The target was a CUB domain-containing protein from the lung fluke Paragonimus, possibly a single domain of it. Its site was a largely hydrophobic face of beta strands bordered by loops.

Target sequence: MHFSPVVKAQAECNNGVIASTSPITYPSIGNYPPNAFCNWRMEVAAGLRVKTTFSSVSIEPSTTPYNDFLLVFDGPTCTSAILAKITGSASPVVTSSDNNTSLMFISNGATQLTGFTASFASSKL

Starting design, a helical minibinder of 87 residues: QKKELAERAKKFFNENEEFLERLKAELIKEGDIDEEEAEKILAAAKAAAYDMDDEDEDWKDFEEAFDEHFGKNSKKIFEIIMKLLKK

Predicted starting complex, target first:
């Protein structure tokens, strides 16, 4: 059986619940693929909040809402409120209201850049 | 009015988890799509709503952006969203 590079990139981007404070770097090598749809969830201990910081951000900037973007949610799923929408080289610092945050990356079929690194920490009120 | 609808969309997509869960369920049911695709649509709609200007946003620009990501299903998806926003 022969796996394509696209299948490998998709497995890399759906990492489930992240159990440590180790950073996510997506993609790990090269440029993100076209038509990506990636999810990550970070959970910390009850009573703490998730502080997320970003570095090495290179995501195609867009004047339209649906090119390439990274969303940070205030909760475990995409039904939670958006804390940040990241394009270009923006590197915000965001803190969740409870003990979960999640990330979602979406790319279109056009320009691909090098993605991002997200770092997570537990934070008190 | 289009202005009132844009403000409602921005508020609901940003703040109303119950609306979002209903929208996800309706997209799956009416759109004949799986949960992963519904979540992609929901995220794209939330991203678009997050950037809307209160007074000058046009839902046609929103629908056109959907075409870029979703192609043949974009009109149906947009109609489902509008139905739920209007009640």
């Amino acid at each position: 059986m022969h796996f394509s590079p696209v299948v490998k990139a998709q497995a890399e981007c759906n990492n489930g619940v992240i159990a440590s404070t180790s950073p996510i770097t997506y993609p790990s090598i090269g440029n993100y693929p076209p038509n990506a749809f990636c999810n990550w969830r970070m959970e910390v201990a009850a009573g703490l909040r998730v502080k997320t910081t970003f570095s090495s951000v290179s995501i195609e900037p867009s004047t339209t809402p649906y090119n390439d973007f990274l969303l940070v949610f205030d909760g475990p799923t995409c039904t939670s409120a958006i804390l940040a929408k990241i394009t270009g080289s923006a590197s915000p610092v965001v803190t969740s209201s409870d003990n979960n945050t999640s990330l979602m990356f979406i790319s279109n079929g056009a320009t691909q850049l090098t993605g991002f690194t997200a770092s997570f920490a537990s934070s008190k009120l | 009015q289009k202005k009132e609808l844009a403000e409602r969309a921005k508020k609901f997509f940003n703040e109303n988890e119950e609306f979002l869960e209903r929208l996800k369920a309706e997209l799956i049911k009416e759109g004949d799509i799986d949960e992963e695709e519904a979540e992609k649509i929901l995220a794209a709609a939330k991203a678009a709503a997050y950037d809307m200007d209160d007074e000058d946003e046009d839902w046609k620009d929103f629908e056109e952006a959907f075409d870029e990501h979703f192609g043949k299903n974009s009109k149906k998806i947009f109609e489902i969203i509008m139905k739920l926003l209007k009640k």

All structures and binding effects described here were predicted by computation, and none was measured. Residues belong to the binder unless marked as the target's.

At the start, helix 3 lay across the site, from target F37 to a salt bridge between D51 and target K85. Helix 2 met target T79, and helix 4 reached target Y66. Each mutant was made from the best design so far, and mutations were carried forward only where stated.

The first mutant, L20F/E36M/E39K/A43Q, changed residues that rested on target T79, F37, C78 and M104, respectively. It ranked far lower than the start, and no reliable complex was predicted. Glutamine may have crowded a hydrophobic surface that suited alanine, but the other mutations could also have been responsible.

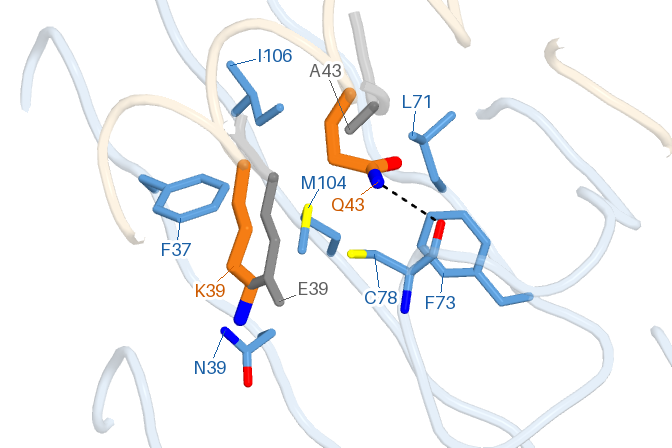
A43Q and E39K are shown near target F37, C78 and M104, with old side chains gray, new ones orange and target residues blue. These views use one predicted model apiece and draw its polar contacts as dashes; only those that persist from model to model count as bonds in the text.

In F66Y/H69A, the phenylalanine had no lasting target contact, while the histidine hydrogen-bonded to the backbone of target Y66. Computed binding went down. A69 only grazed target N108, and the new tyrosine found no steady partner. The lost hydrogen bond was a plausible cause, though the added hydroxyl might also have disturbed the binder's own packing.

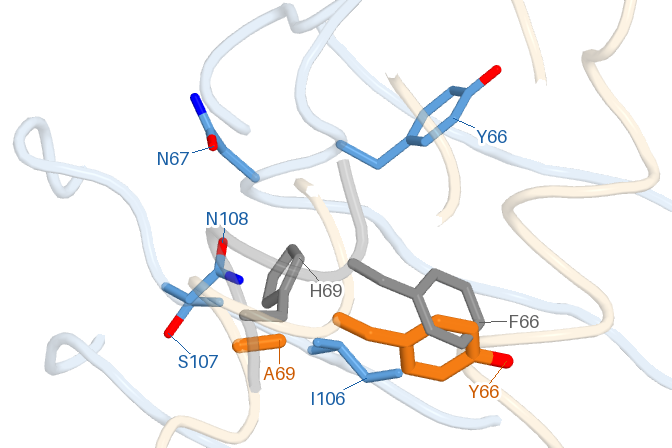
H69A and F66Y appear beside target Y66, I106 and N108.

A45S/E68A replaced an alanine without steady contacts and a glutamate that brushed target N67 and N108. The ranking hardly moved. S45 stayed out of contact and A68 skimmed target Y66 and N108, suggesting that both positions were peripheral.

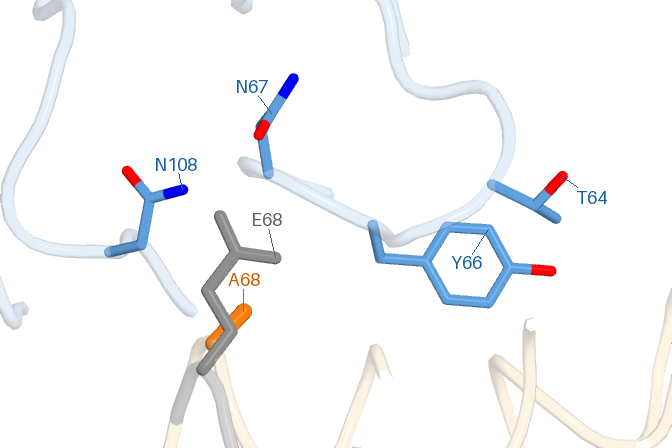
E68A is drawn with target Y66, N67 and N108.

A47R/F66H altered an alanine nestled against target F69, L71 and K85, along with the noncontacting F66. The calculation strongly disfavored it and could not place the binder reliably. A long, positive arginine probably fitted poorly in a tight space beside a lysine, although histidine may have added to the damage.

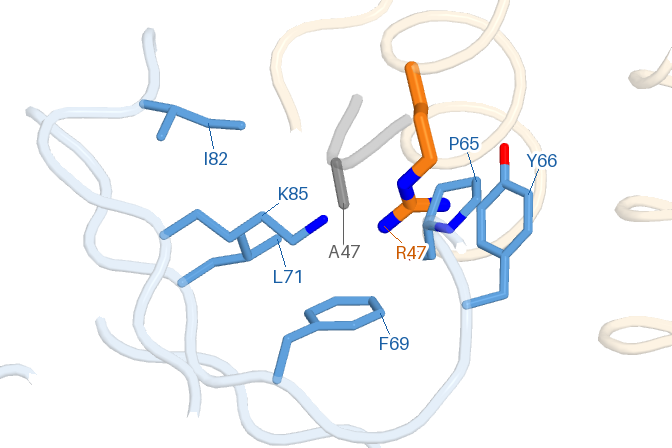
A47R is laid onto the earlier design's pose among target F69, L71 and K85.

L42I changed a leucine in faint contact with target C78 and T79. Predicted affinity was about the same. Isoleucine settled against target C78, but exchanging these similarly hydrophobic isomers apparently mattered little.

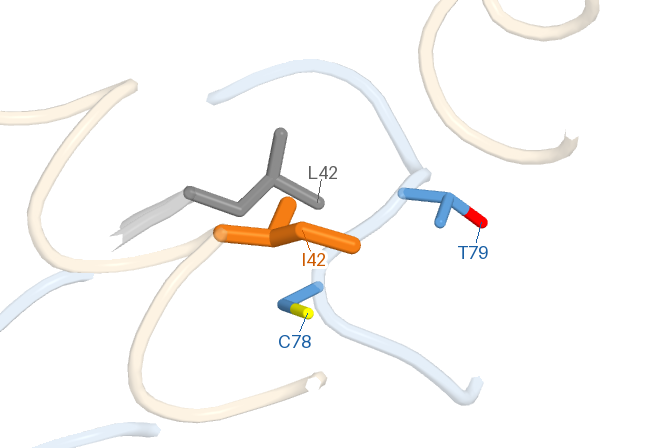
L42I is shown next to target C78 and T79.

K40M removed the charge from a side chain lying on target F37. This mutant ranked about level with the start. Methionine lay on the same ring, which suggested that the contact relied on lysine's hydrocarbon stem more than its charge.

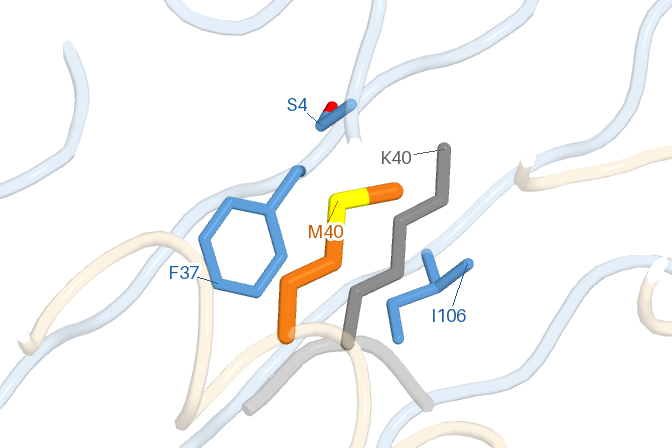
K40M appears with target F37 and I106.

K40F/A44F/Y50D/H69L spanned the site. K40 had rested on target F37, A44 had grazed target F69 and I106, Y50 had covered target I82 and K85, and H69 had bonded to target Y66. Computed binding was essentially unchanged. In a shifted pose, F40 spread over target F37, M104 and neighboring residues, F44 met target F69, D50 formed a salt bridge with target K85, and L69 reached target I106 and N108. These gains may have been offset by lost contacts, including those of E36 and Y50.

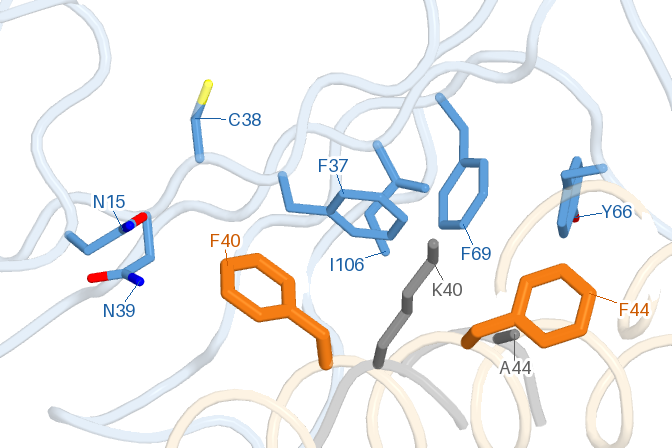
K40F and A44F are drawn near target F37, F69 and I106.

N14L, in helix 1, replaced an asparagine that scarcely reached target A81 and I82. It scored above the start and became the best design so far. L14 packed against target I82, and their backbones formed a hydrogen bond, although helix 3 gave up contacts with target L71, I82 and M104. Pairing two hydrophobic side chains probably helped bring the main chains together.

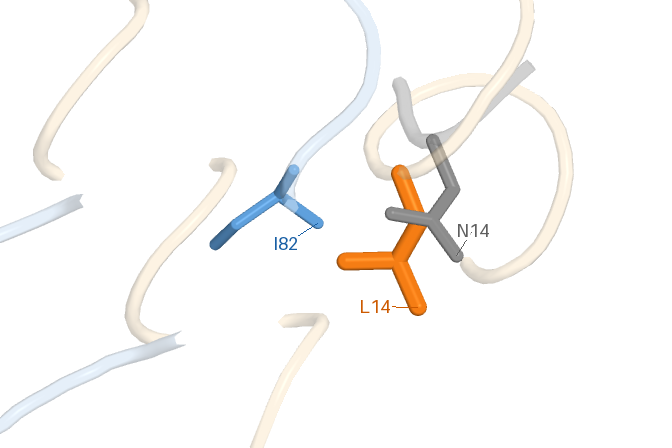
N14L is shown beside target I82.

On that background, L20I/A43Q changed residues lying against target T79 and F69, respectively. Predicted affinity was far lower. Q43 hydrogen-bonded to the backbone of target C78 and reached target M104 and I106, but I20 lost contact and L14 let go of target I82. The larger residue at 43 may have levered the binder away, though the branched isoleucine could share the blame.

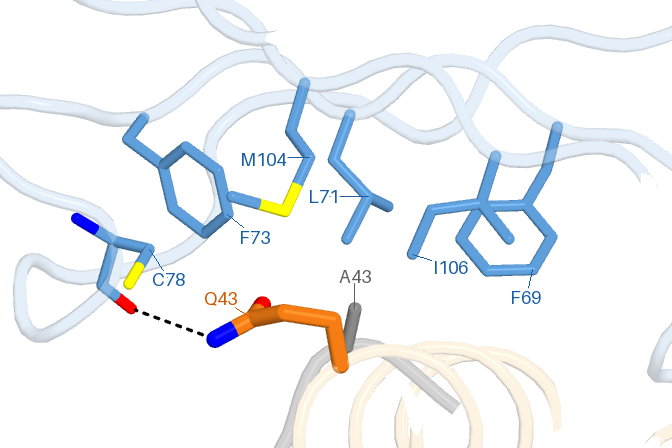
A43Q appears among target F69, C78, M104 and I106.

In E17P/L20N/K24L/K46I, E17 had leaned on target S80, and L20 and, faintly, K24 on target T79. K46 had touched target F73 while hydrogen-bonding to the backbone of target C78 and S80. The mutant ranked higher, and all four mutations were kept. I46 packed against target L71, F73 and I82, N20 stayed on target T79, and P17 and L24 made only light contacts. Nearby, L42 closed onto target C78 and T79. Isoleucine plausibly suited the hydrophobic patch better than lysine, but its contribution was not isolated.

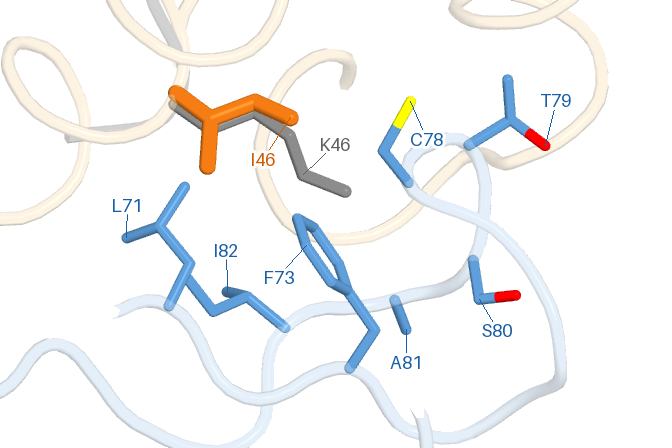
K46I is drawn with target L71, F73 and I82.

E15Q/A47S changed a glutamate that brushed target A81 and the alanine against target F69 and K85. Computed binding went up, making this the best design so far. Q15 remained marginal, whereas S47 hydrogen-bonded to target K85 and the backbone of target P65. N20 also gained a bond to the backbone of target T79. A small hydroxyl reaching two polar partners seemed the likelier explanation, though serine was not tested alone.

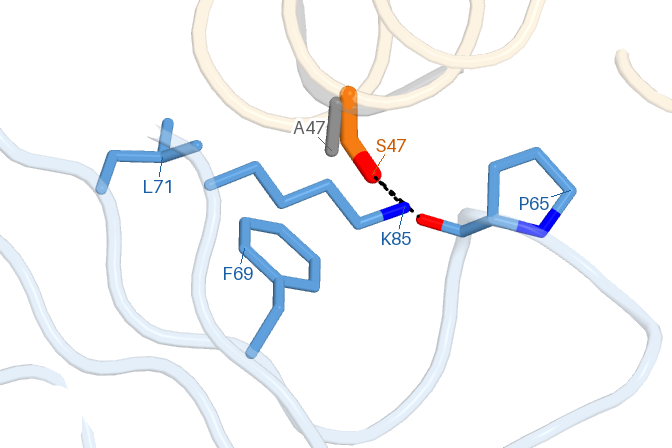
A47S is shown near target P65, F69 and K85.

L14F/N20F/L42E/S47A altered the contacts of L14 with target I82, N20 with target T79 and L42 with target C78 and T79, and removed the serine hydroxyl. It scored far below the best design so far, with no dependable pose. Alanine had been tolerated at 47 earlier, so the bulky rings or the charge at 42 were the more probable causes of so large a fall.

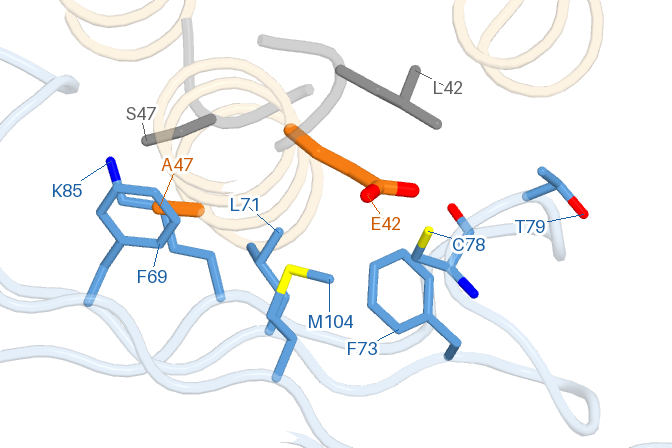
S47A and L42E are superimposed on the earlier design's pose near target F69, C78, T79 and K85.

In N20R/L24K/A44G/F66D, the first two positions adjoined target T79, while A44 rested on target Y66 and F66 grazed it. Computed binding dropped sharply, and the binder's placement became uncertain. Glycine and aspartate both tend to weaken helices, and arginine may have disrupted the bond made by N20, but these effects could not be separated.

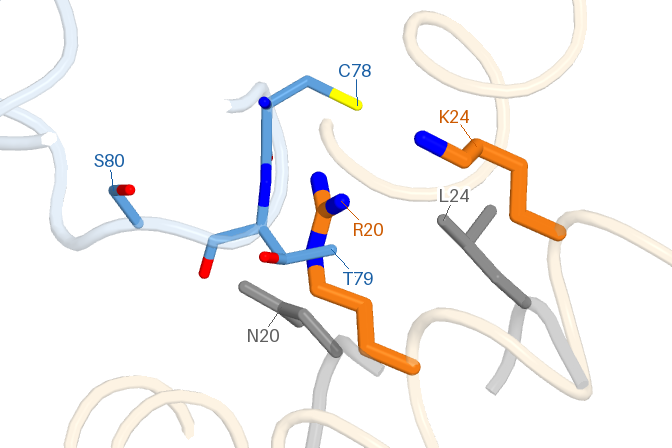
N20R and L24K are laid onto the earlier design's pose beside target C78, T79 and S80.

L14P/K40T/L42M/S47G replaced side chains on target I82, F37 and the C78–T79 segment, plus the serine bonded to target P65 and K85. It ranked much lower. The first three positions kept their partners, but G47 retained only a hydrogen bond from its backbone to target K85. The binder shifted toward target F3, and E36 and A43 lost their contacts. Loss of the serine's interactions and helix weakening by proline and glycine were both possible reasons.

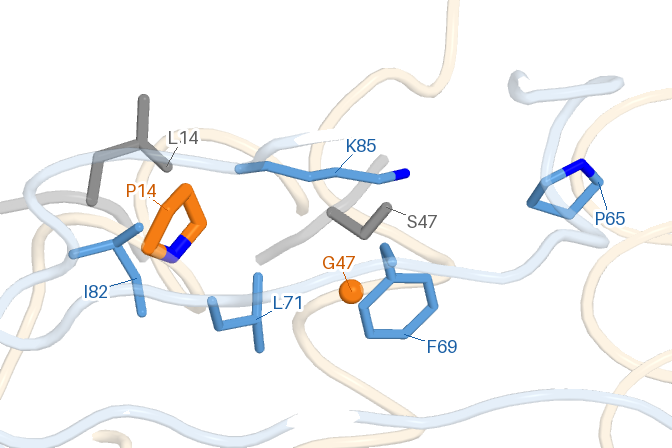
S47G and L14P appear with target P65, I82 and K85.

E21L/K40V/L42V/D51Y changed residues lying on target T79, F37 and C78, and the aspartate paired with target K85. It was heavily disfavored by the calculation, which found no convincing arrangement of the complex. Removing the salt bridge may have been costly, as may placing two valines, which are poor helix formers, in helix 3.

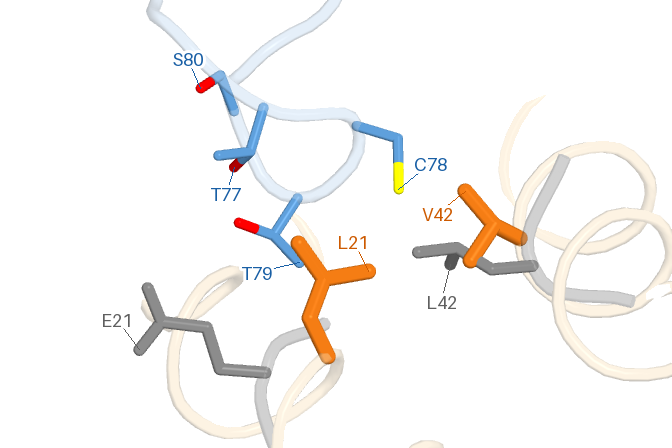
E21L and L42V are superimposed on the earlier design's pose near target C78 and T79.

M52F changed a loop residue with no persistent target contact. Predicted affinity stayed about level. Phenylalanine likewise made none, which probably explained the indifference, although the backbone of S47 gained a hydrogen bond to target K85.

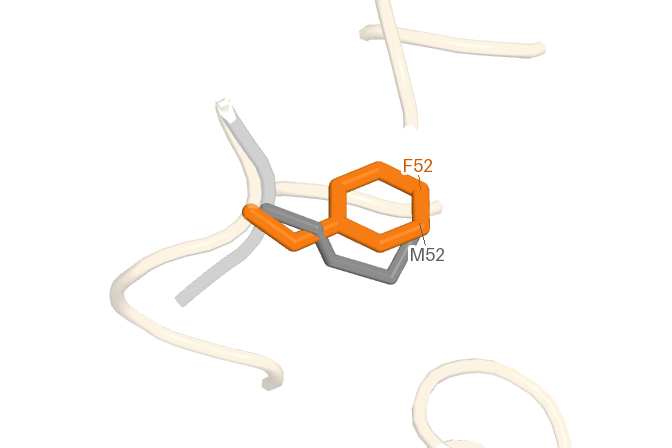
M52F is shown with no target residue close enough to draw.

In E36R/Y50M, the glutamate had touched target F37 and the tyrosine had covered target I82, A84 and K85. The mutant ranked lower. R36 added hydrogen bonds to target N39 and the backbone of target F37, M50 kept the tyrosine's partners, and N20 lost its bond to target T79. The contacts did not clearly explain the decline, though flexible methionine may have covered the surface less well than a ring.

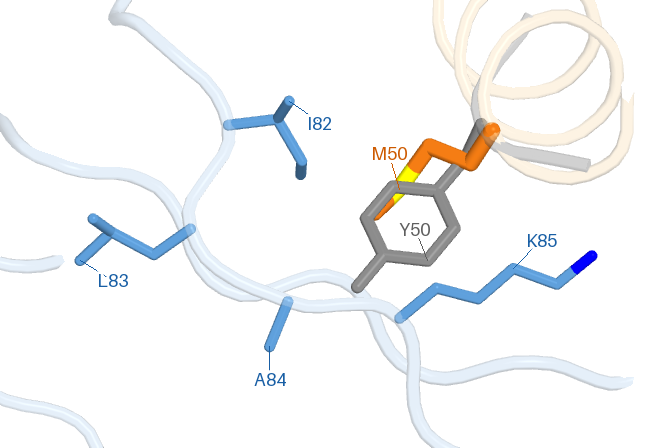
Y50M is drawn against target I82, A84 and K85.

Q1S/F19Y/F66Y/H69A combined two positions outside the interface with F66, which brushed target Y66, and H69, which packed against it. Computed binding went down. S1 and Y19 made no steady contact, and positions 66 and 69 both merely skimmed target Y66. This echoed the earlier F66Y/H69A result, implicating that pair without distinguishing its members.

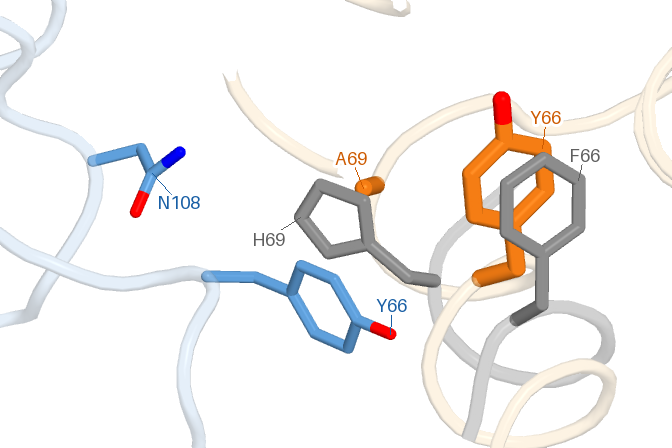
H69A and F66Y are shown with target Y66 and N108.

Q15R/S47D/F62M/H69Y changed light contacts of Q15 with target A81 and F62 with target Y66, the serine between target P65 and K85, and the histidine on target Y66. Predicted affinity was much lower. D47 formed a salt bridge with target K85 but lacked the bond to target P65. R15 and M62 were out of contact, the new tyrosine only grazed target I106, and N20 lost its hydrogen bond. Charged aspartate cannot donate a hydrogen bond to a backbone carbonyl, which may have mattered alongside the reduced packing on target Y66.

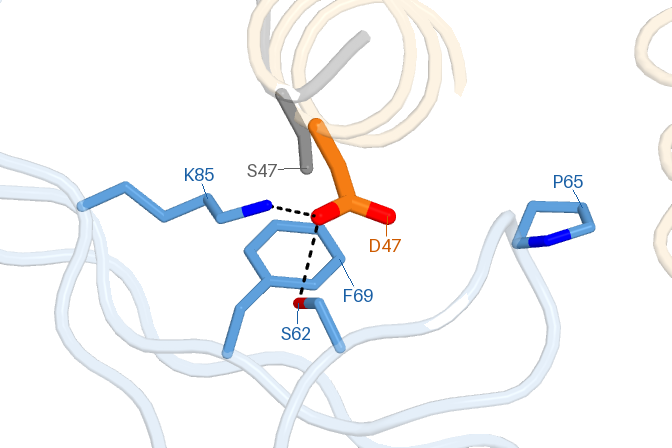
S47D appears among target P65, F69 and K85.

The best design overall carried N14L/E15Q/E17P/L20N/K24L/K46I/A47S. It ranked far higher than the start, and its interface was predicted with confidence.

Final sequence: QKKELAERAKKFFLQNPEFNERLLAELIKEGDIDEEEAEKILAAAISAAYDMDDEDEDWKDFEEAFDEHFGKNSKKIFEIIMKLLKK

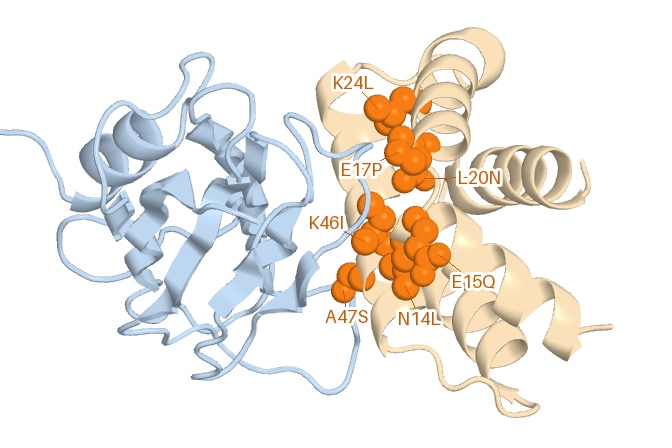
The whole final complex is shown with the target pale blue, the binder pale orange and side chains that differ from the start as orange spheres.

The predictions favored a helix laid across the target's hydrophobic strands, with polar groups at the margins. Leucine at 14, against target I82, was the only improvement shown by a single mutation. As parts of combinations, the calculation favored hydrophobic isoleucine at 46 on target L71, F73 and I82, small serine at 47 bonding to target P65 and K85, and asparagine at 20 on target T79. Around them, the best design retained an aliphatic residue at 42, alanine at 43, aromatic Y50, the salt bridge from D51, and H69 on target Y66. E36 and K40 lay on target F37, with methionine serving about equally at 40.

The predictions disfavored mutants with glutamine at 43, with arginine, aspartate or glycine at 47, or with F66Y/H69A. Combinations that put a charge at 42 or removed D51 also fared poorly, though none of these mutations was tested alone. Additional contacts did not raise predicted affinity by themselves, particularly when the hydrogen bonds to the backbone of target P65, T79 or I82 were lost in exchange.